Designing a small binder for Caenorhabditis ribonuclease H

How does a small protein grip the exposed edge of a β-strand? Backbone hydrogen bonds can align the partners, but the side chains must also suit a surface that mixes aromatic rings with charged groups. That is the problem posed by this site on ribonuclease H from Caenorhabditis. The structures and binding effects described here are all computed from modelled interfaces, not measured.

Target sequence: MSNSKHAVINIDGACINQGLSNAKAGYGVHWGENHQNNLSGRVVGDQDNNRGELTGANQALKQVNTTYYPIDFHLESVKPQAASQGYTHVTLRSDSTYVRDAIAGASGFQSASPANRDLMQSIHDLSKGGRMTVHYEHVSGHSGDAGNDAAHRLATEGAKK

Starting binder, 93 residues: SLFDGDGEVKIDVEIRDKSGKVYKMDIHAISRGGRAYLKYTYVYIPDPRNLDVTIRVPAKYFTERELRKVIEALEDVIRMEYPNARIKVEVIQ

Folding the sequences together gives this model.
């Protein structure tokens, strides 16, 4: 019987000067307080908050899907084994309905945010690959939720990089 | 060479399905703390039949022996993740 391993990850985006020509967007990925997997960074592409949230979701899904395969320069007869992180379930906590819809494959999701088709498709593909169960959990942006607040701080820091 | 110290090199991997749709695999060769490995993200392909995979390996980061081992590892990863794929390896400058 395989053991379940569940990641619960908070996602947020932030955008300085949204709607202006000098807008700067960032993303935050929060695994837990002081967690080595936490991410804070700049959005690539259009600078807006929605793309920040999608970037964060995409990065989190890439993190859980990362695999390591050793390279052995000593001529061994036994092939190396790949080392996955072993997650069976991941929950992305976010207030973004675009993230929700990409995970679910909701009708028209690719067209709902046309400028972000690349990220919407990537999130969907990473969610439906059959390697793990991907859940979306809605979290309101000003509910006082500690995980969401932490993701927002990371996103705001990311936007300033 | 990459493996003389710590470092990271991105390997260009392109997967083409039967309909001609192209997927990119995010894969890197990494040297860290005396260890060598590939780090990659799985790419879900809805129709995995008749995949054509092109791996482009930048030779300048590897000795001849290292290059052979890196290619072997890259082929191993692709065969493991996409058992029916046809693999073409291109060594580039």
């Amino acid at each position: 019987m395989s053991n379940s391993k569940h990641a619960v990850i908070n996602i947020d985006g932030a955008c300085i000067n949204q709607g202006l020509s000098n807008a700067k967007a960032g993303y935050g990925v929060h695994w837990g307080e002081n967690h080595q997997n936490n991410l804070s960074g700049r959005v690539v592409g259009d600078q807006d908050n929605n793309r920040g949230e999608l970037t964060g979701a995409n990065q989190a899904l890439k993190q859980v899907n990362t695999t390591y395969y050793p390279i052995d320069f000593h001529l061994e007869s036994v092939k190396p084994q790949a080392a996955s992180q072993g997650y069976t379930h991941v929950t992305l906590r976010s207030d973004s309905t675009y993230v929700r819809d990409a995970i679910a494959g909701a009708s028209g999701f690719q067209s709902a945010s046309p400028a972000n088709r690349d990220l919407m498709q990537s999130i969907h593909d990473l969610s439906k690959g059959g390697r793990m169960t991907v859940h979306y959990e809605h979290v309101s942006g000003h509910s006082g939720d500690a995980g969401n607040d932490a993701a927002h701080r990371l996103a705001t820091e990311g936007a300033k990089k | 060479s990459l493996f003389d110290g710590d470092g990271e090199v991105k390997i260009d991997v392109e997967i083409r399905d039967k309909s001609g749709k192209v997927y990119k695999m995010d894969i890197h060769a990494i040297s860290r703390g005396g260890r060598a490995y590939l780090k990659y993200t799985y790419v879900y392909i809805p129709d995995p039949r008749n995949l054509d995979v092109t791996i482009r390996v930048p030779a300048k980061y590897f000795t001849e022996r290292e290059l052979r081992k890196v290619i072997e590892a890259l082929e191993d990863v692709i065969r493991m993740e996409y058992p029916n794929a046809r693999i073409k390896v291109e060594v580039i400058q």

At the start, binder residues A36, L38 and Y40, in the fourth strand, make backbone hydrogen bonds with target I71, Y69 and T67. The binder's first helix lies against target Y69 and F73. Each mutant is built on, and compared with, the best design so far, called the incumbent. All replacements are in the binder.

1. What does L38I+Y42P+Y44F do to the starting design? It is predicted to strengthen binding and becomes the incumbent. In the pairing strand, I38 keeps leucine's backbone bond to target Y69 and its contact with target I71. In the following loop, P42 gives up target R131 and only grazes target N65, T67 and L126, while F44 keeps target G129 but leaves K128. Isoleucine suits strands and proline stiffens loops, so a steadier backbone may help, though no single replacement can be credited.

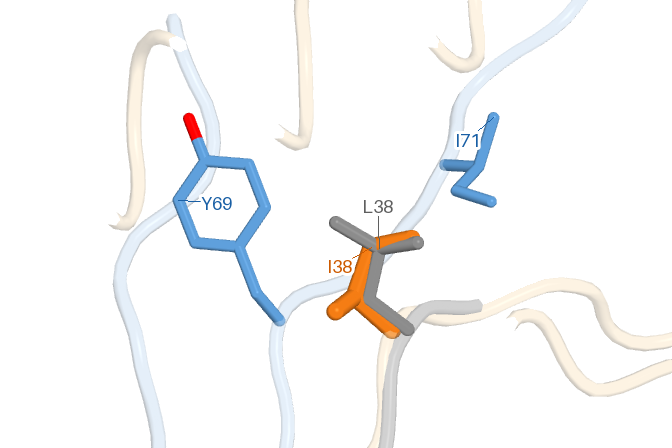
L38I beside target Y69 and I71, with the old side chain gray, the new one orange and target residues blue. Each close-up shows one of several predicted models, with close polar atoms joined by dashes; the text follows the consensus of the predictions, so the two can differ.

2. How does H28Y+R65E fare? Computed binding stays about level, and the incumbent remains. Position 28, in the third strand, has no lasting target contact with either side chain. In the helix, glutamate loses arginine's packing and backbone-directed hydrogen bond at target F73, which suggests that those contacts are dispensable.

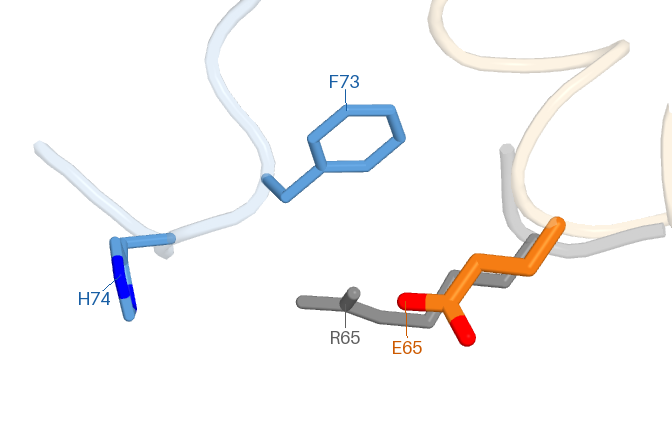
R65E near target F73 and H74.

3. What follows from T41V+R65M? This mutant is more likely to bind, by the model, and both replacements are carried forward. T41, in the pairing strand, only brushes the target, whereas V41 rests against target K62. Swapping a hydroxyl for a methyl plausibly suits the hydrocarbon stem of that lysine. M65 still lies on target F73, without arginine's hydrogen bond.

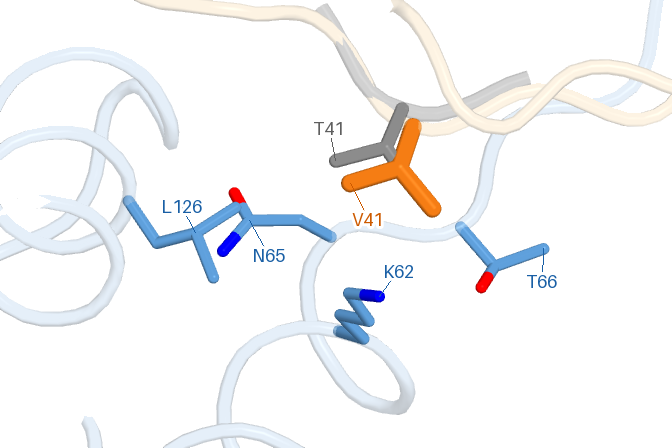
T41V among target K62, N65, T66 and L126.

4. Does K18P+E75K alter the prediction? Computed binding is essentially unchanged, so the incumbent stays. Neither loop position 18 nor helix position 75 holds a target contact before or after, which probably explains why a proline and a charge reversal pass unnoticed.

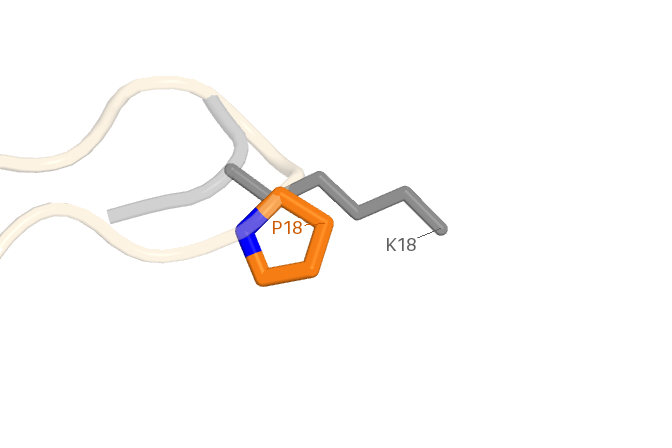
K18P, with no target residue close enough to draw.

5. What is the effect of D4R+F44Y+E72K? Predicted binding is about the same, and the mutant is set aside. The charge reversals, in a loop and the helix, make no steady target contact. Y44 keeps target G129 and exchanges target K128 for D125, so either aromatic ring seems acceptable here. Binder D76 loses its salt bridge to target K79 at no evident net cost.

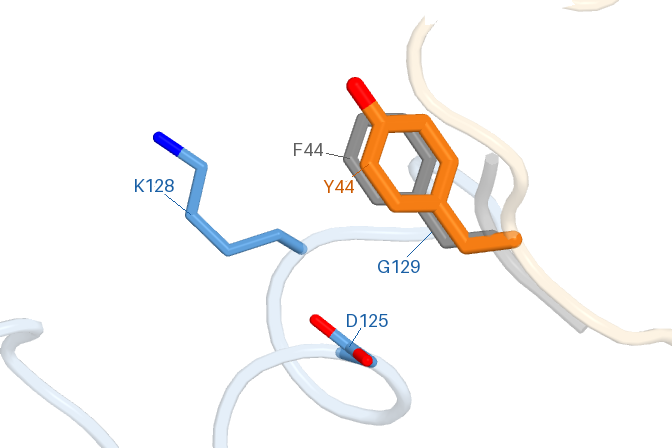
F44Y beside target D125, K128 and G129.

6. How does I38L+Y40R+E81Q compare with the incumbent? It is a poorer predicted binder and is dropped. The strand pairing survives, and L38 still touches target I71. However, R40 trades tyrosine's packing on target T67 for another hydrogen bond, and Q81, in the helix, loses glutamate's salt bridge to target R131. Either loss could contribute, as could the return to leucine.

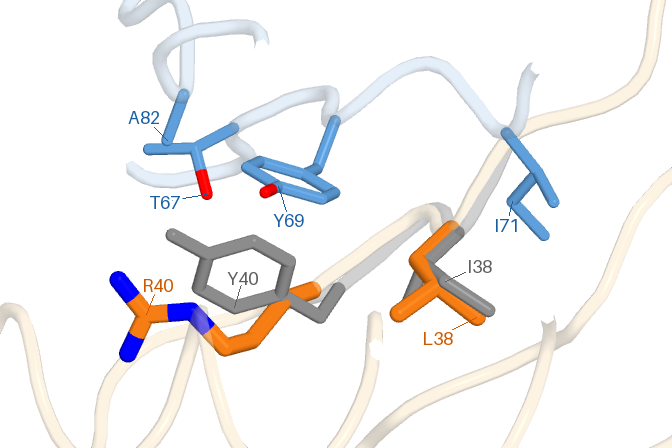
I38L and Y40R with target T67, Y69, I71 and A82.

7. What happens with F3T+I30V? The model finds binding about equally likely, leaving the incumbent in place. Loop residue T3 keeps target F73 but no longer reaches I71, and V30, in the third strand, falls short of target Y68. These outlying hydrophobic contacts appear to add little.

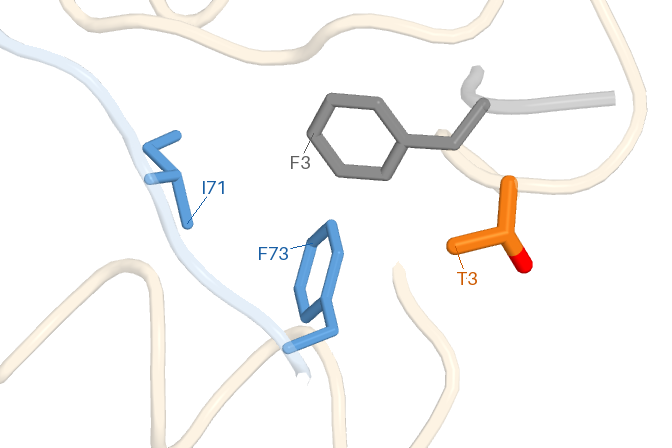
F3T near target I71 and F73.

8. Where does Y23L+K39R leave computed binding? It stays roughly where it was, and neither replacement is kept. Y23, in the third strand, only skims target D125, so leucine has little to lose. R39 lies against target T66 and Y68 as lysine does, consistent with their similar long, positively charged side chains.

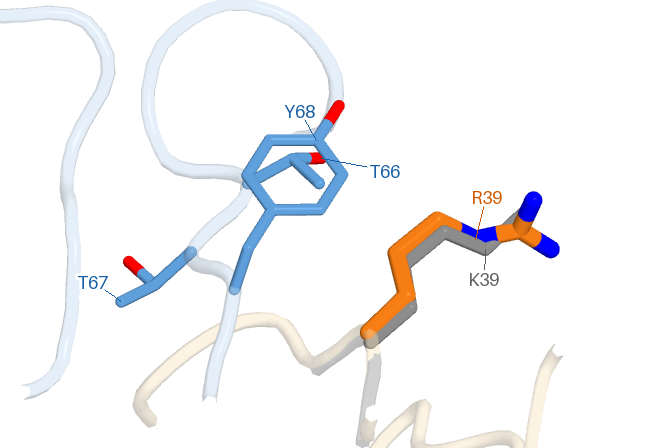
K39R beside target T66, T67 and Y68.

9. What comes of Y37D+V41A+E81N? Computed binding goes down, and the incumbent holds. In the pairing strand, D37 keeps target Y68 but loses Y69 and P70, while A41 touches target N65 instead of K62. N81 cannot form the salt bridge to target R131. Less packing and a lost charge pair are both plausible causes, and new contacts with target D125 evidently fail to compensate.

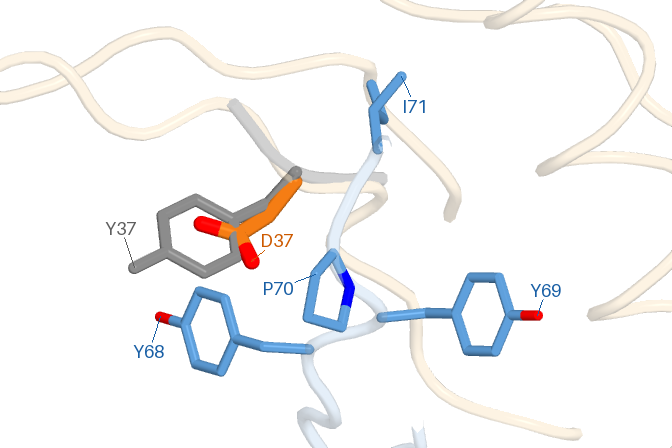
Y37D with target Y68, Y69, P70 and I71.

10. How does the model judge D26H+E66Y? The pair is predicted to weaken binding and is discarded. D26, in the third strand, forms a salt bridge with target K62, whereas histidine merely rests against it. Helix position 66 touches target F73 as either glutamate or tyrosine, so the missing charge pair is the more apparent explanation.

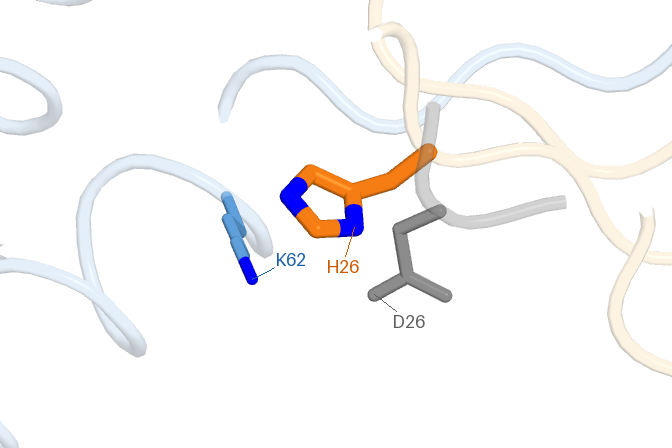
D26H beside target K62.

11. What does F3L+Y40M do? The mutant is far less likely to bind, by the model, and is not kept. L3 retains target F73 and loses I71, just as threonine does harmlessly in mutant 7. That points toward M40, which preserves the backbone bond to target T67 but loses the ring's packing. Strand pairing alone seems insufficient here.

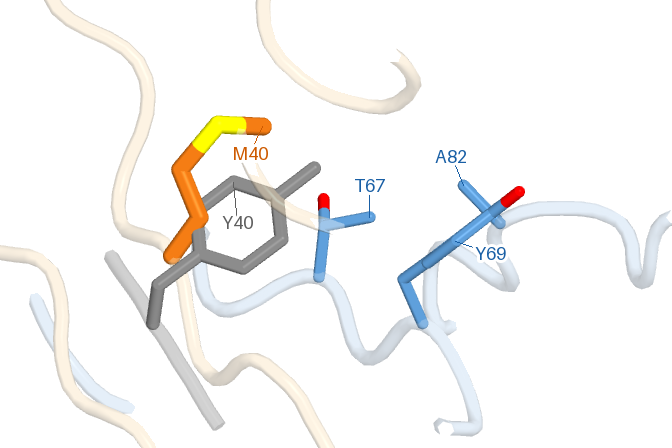
Y40M with target T67, Y69 and A82.

12. What is the result of K39F+F44K+D76N? Computed binding falls sharply, so the incumbent remains. F39 still touches target T66 and Y68. K44 keeps target G129 but leaves K128, and its positive charge may be unwelcome near that lysine. In the helix, N76 preserves the hydrogen bond to target Y69 but loses target K79. Since that salt bridge also disappears in mutant 5, its loss alone is unlikely to explain the drop.

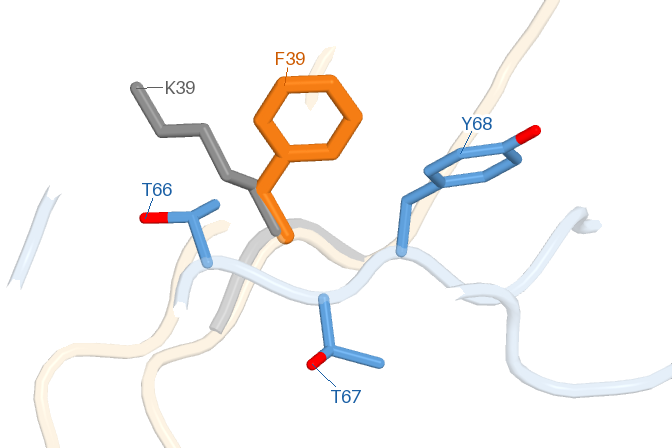
K39F beside target T66, T67 and Y68.

13. How does H28Y+M80D perform? It is a better predicted binder and takes over as the incumbent. In the helix, D80 exchanges methionine's contact with target A82 for a salt bridge to target K79. Y28 again has no lasting contact and also appears in the neutral mutant 2, so the new charge pair is the likelier source of the gain. Binder Y37 loses target Y69 and P70 here too, which argues against blaming those contacts for mutant 9.

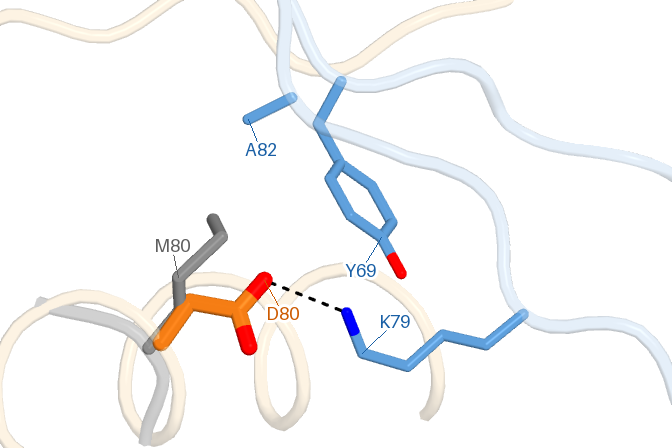
M80D with target Y69, K79 and A82.

14. What does V41T+V57I change? Computed binding goes down, and the mutant is set aside. Position 57, in the fifth strand, stays clear of the target. T41 still touches target K62, so the contacts do not explain the result. Together with mutants 3 and 9, however, it suggests a preference for valine's nonpolar, branched side chain.

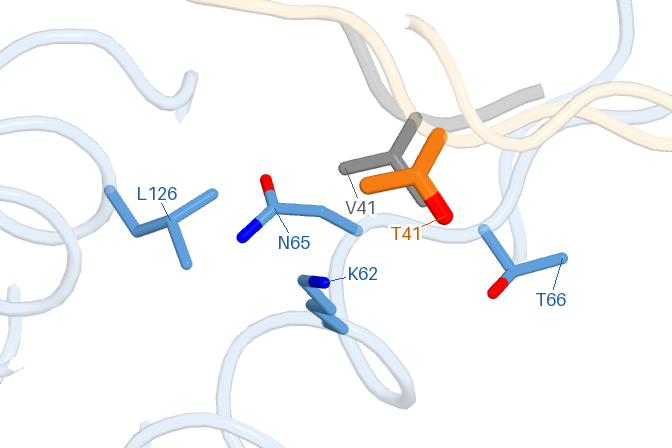
V41T among target K62, N65, T66 and L126.

15. How does F3V+D26A+V77I measure up? It is predicted to weaken binding greatly and is dropped. V3 still touches target F73, and helix residue I77 still touches target Y69, but A26 abandons the salt bridge to target K62. That loss echoes mutant 10, although the larger isoleucine could also strain the fit.

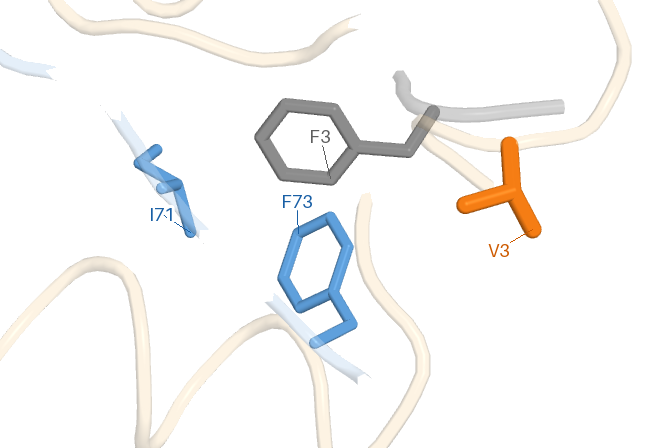
F3V near target I71 and F73.

16. What happens on making I38Y+A73L+D76Y? The result is a much poorer predicted binder, and the incumbent stays. Y38 keeps its backbone bond and adds packing on target Y69. In the helix, L73 contacts target I71 and P80 instead of Y69, and Y76 loses aspartate's hydrogen bond to Y69. Binder D26 also loses its salt bridge to target K62. Three larger side chains probably crowd this region and shift the binder.

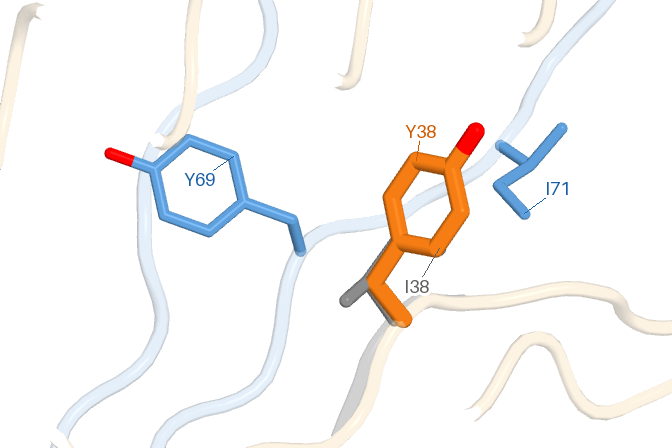
I38Y beside target Y69 and I71.

17. What is the outcome of I38S+Y40L? Binding becomes far less likely, by the model, and both replacements are rejected. The incumbent's I38 and Y40 pack on target I71 and T67, but the mutant cannot be placed reliably, so its contacts are unknown. Losing a branched hydrophobe and an aromatic ring together may undermine the strand pairing.

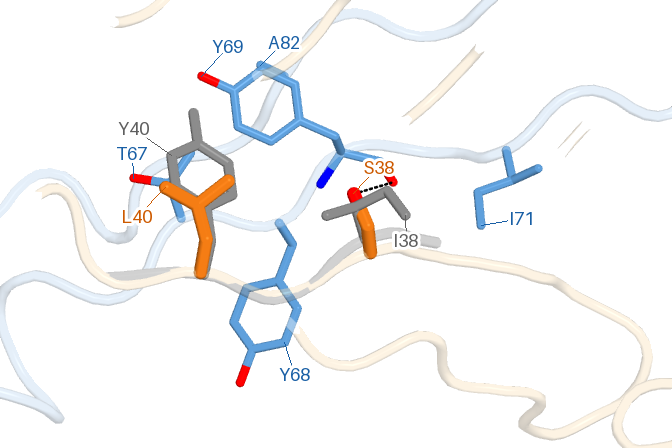
I38S and Y40L with target T67, Y68, Y69, I71 and A82.

18. What does D26T+K69L bring? Computed binding goes down, leaving the incumbent unchanged. T26 only grazes target K62, with no salt bridge. In the helix, L69 still lies on target F73 but lacks lysine's amino group and loses the hydrogen bond to the backbone of target H74. Either polar loss could be responsible.

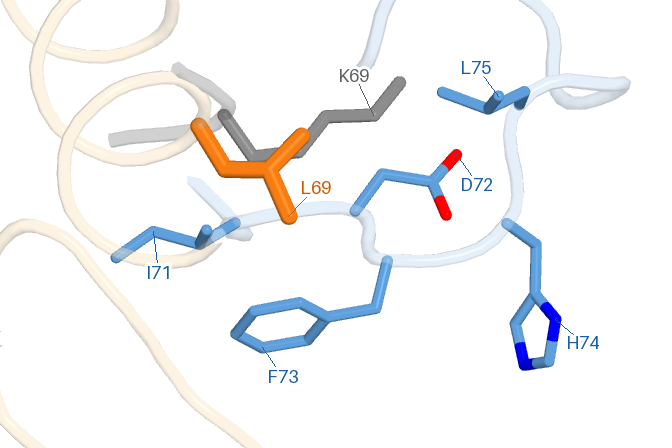
K69L with target I71, D72, F73, H74 and L75.

The best design is mutant 13, which carries H28Y+L38I+T41V+Y42P+Y44F+R65M+M80D. It is a far better predicted binder than the start, and its interface is modelled with confidence.

Final binder: SLFDGDGEVKIDVEIRDKSGKVYKMDIYAISRGGRAYIKYVPVFIPDPRNLDVTIRVPAKYFTEMELRKVIEALEDVIRDEYPNARIKVEVIQ

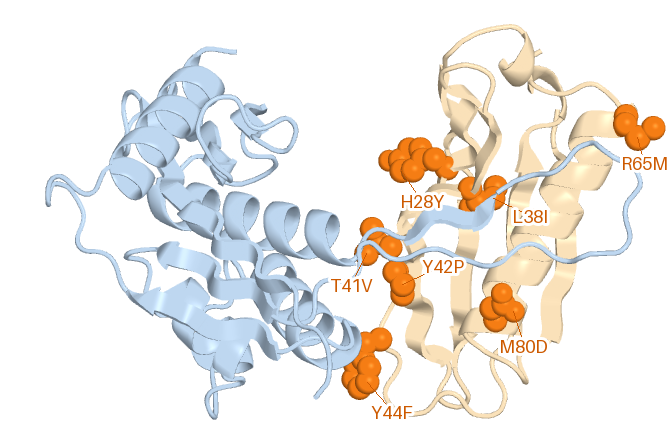
The final complex, with the target pale blue, the binder pale orange and side chains that differ from the start as orange spheres.

What, then, does this target want? The predictions favor a binder strand paired through positions 36, 38 and 40 with target I71, Y69 and T67. Along it, they favor isoleucine at 38, tyrosine at 40, valine at 41 and lysine or arginine at 39, followed by an aromatic ring at loop position 44. Aspartates at binder 26 and 80 suit target K62 and K79. In the binder's helix, A73, D76 and V77 fit around target Y69, while K69 reaches the backbone of target H74.

The predictions argue against removing the charge at binder 26, losing the ring at 40 or crowding target Y69. Keeping binder E81 is also prudent, although its salt bridge is not among the final contacts. Because every mutant combines replacements, these preferences remain inferences, best supported where they recur, at binder positions 26, 40 and 41.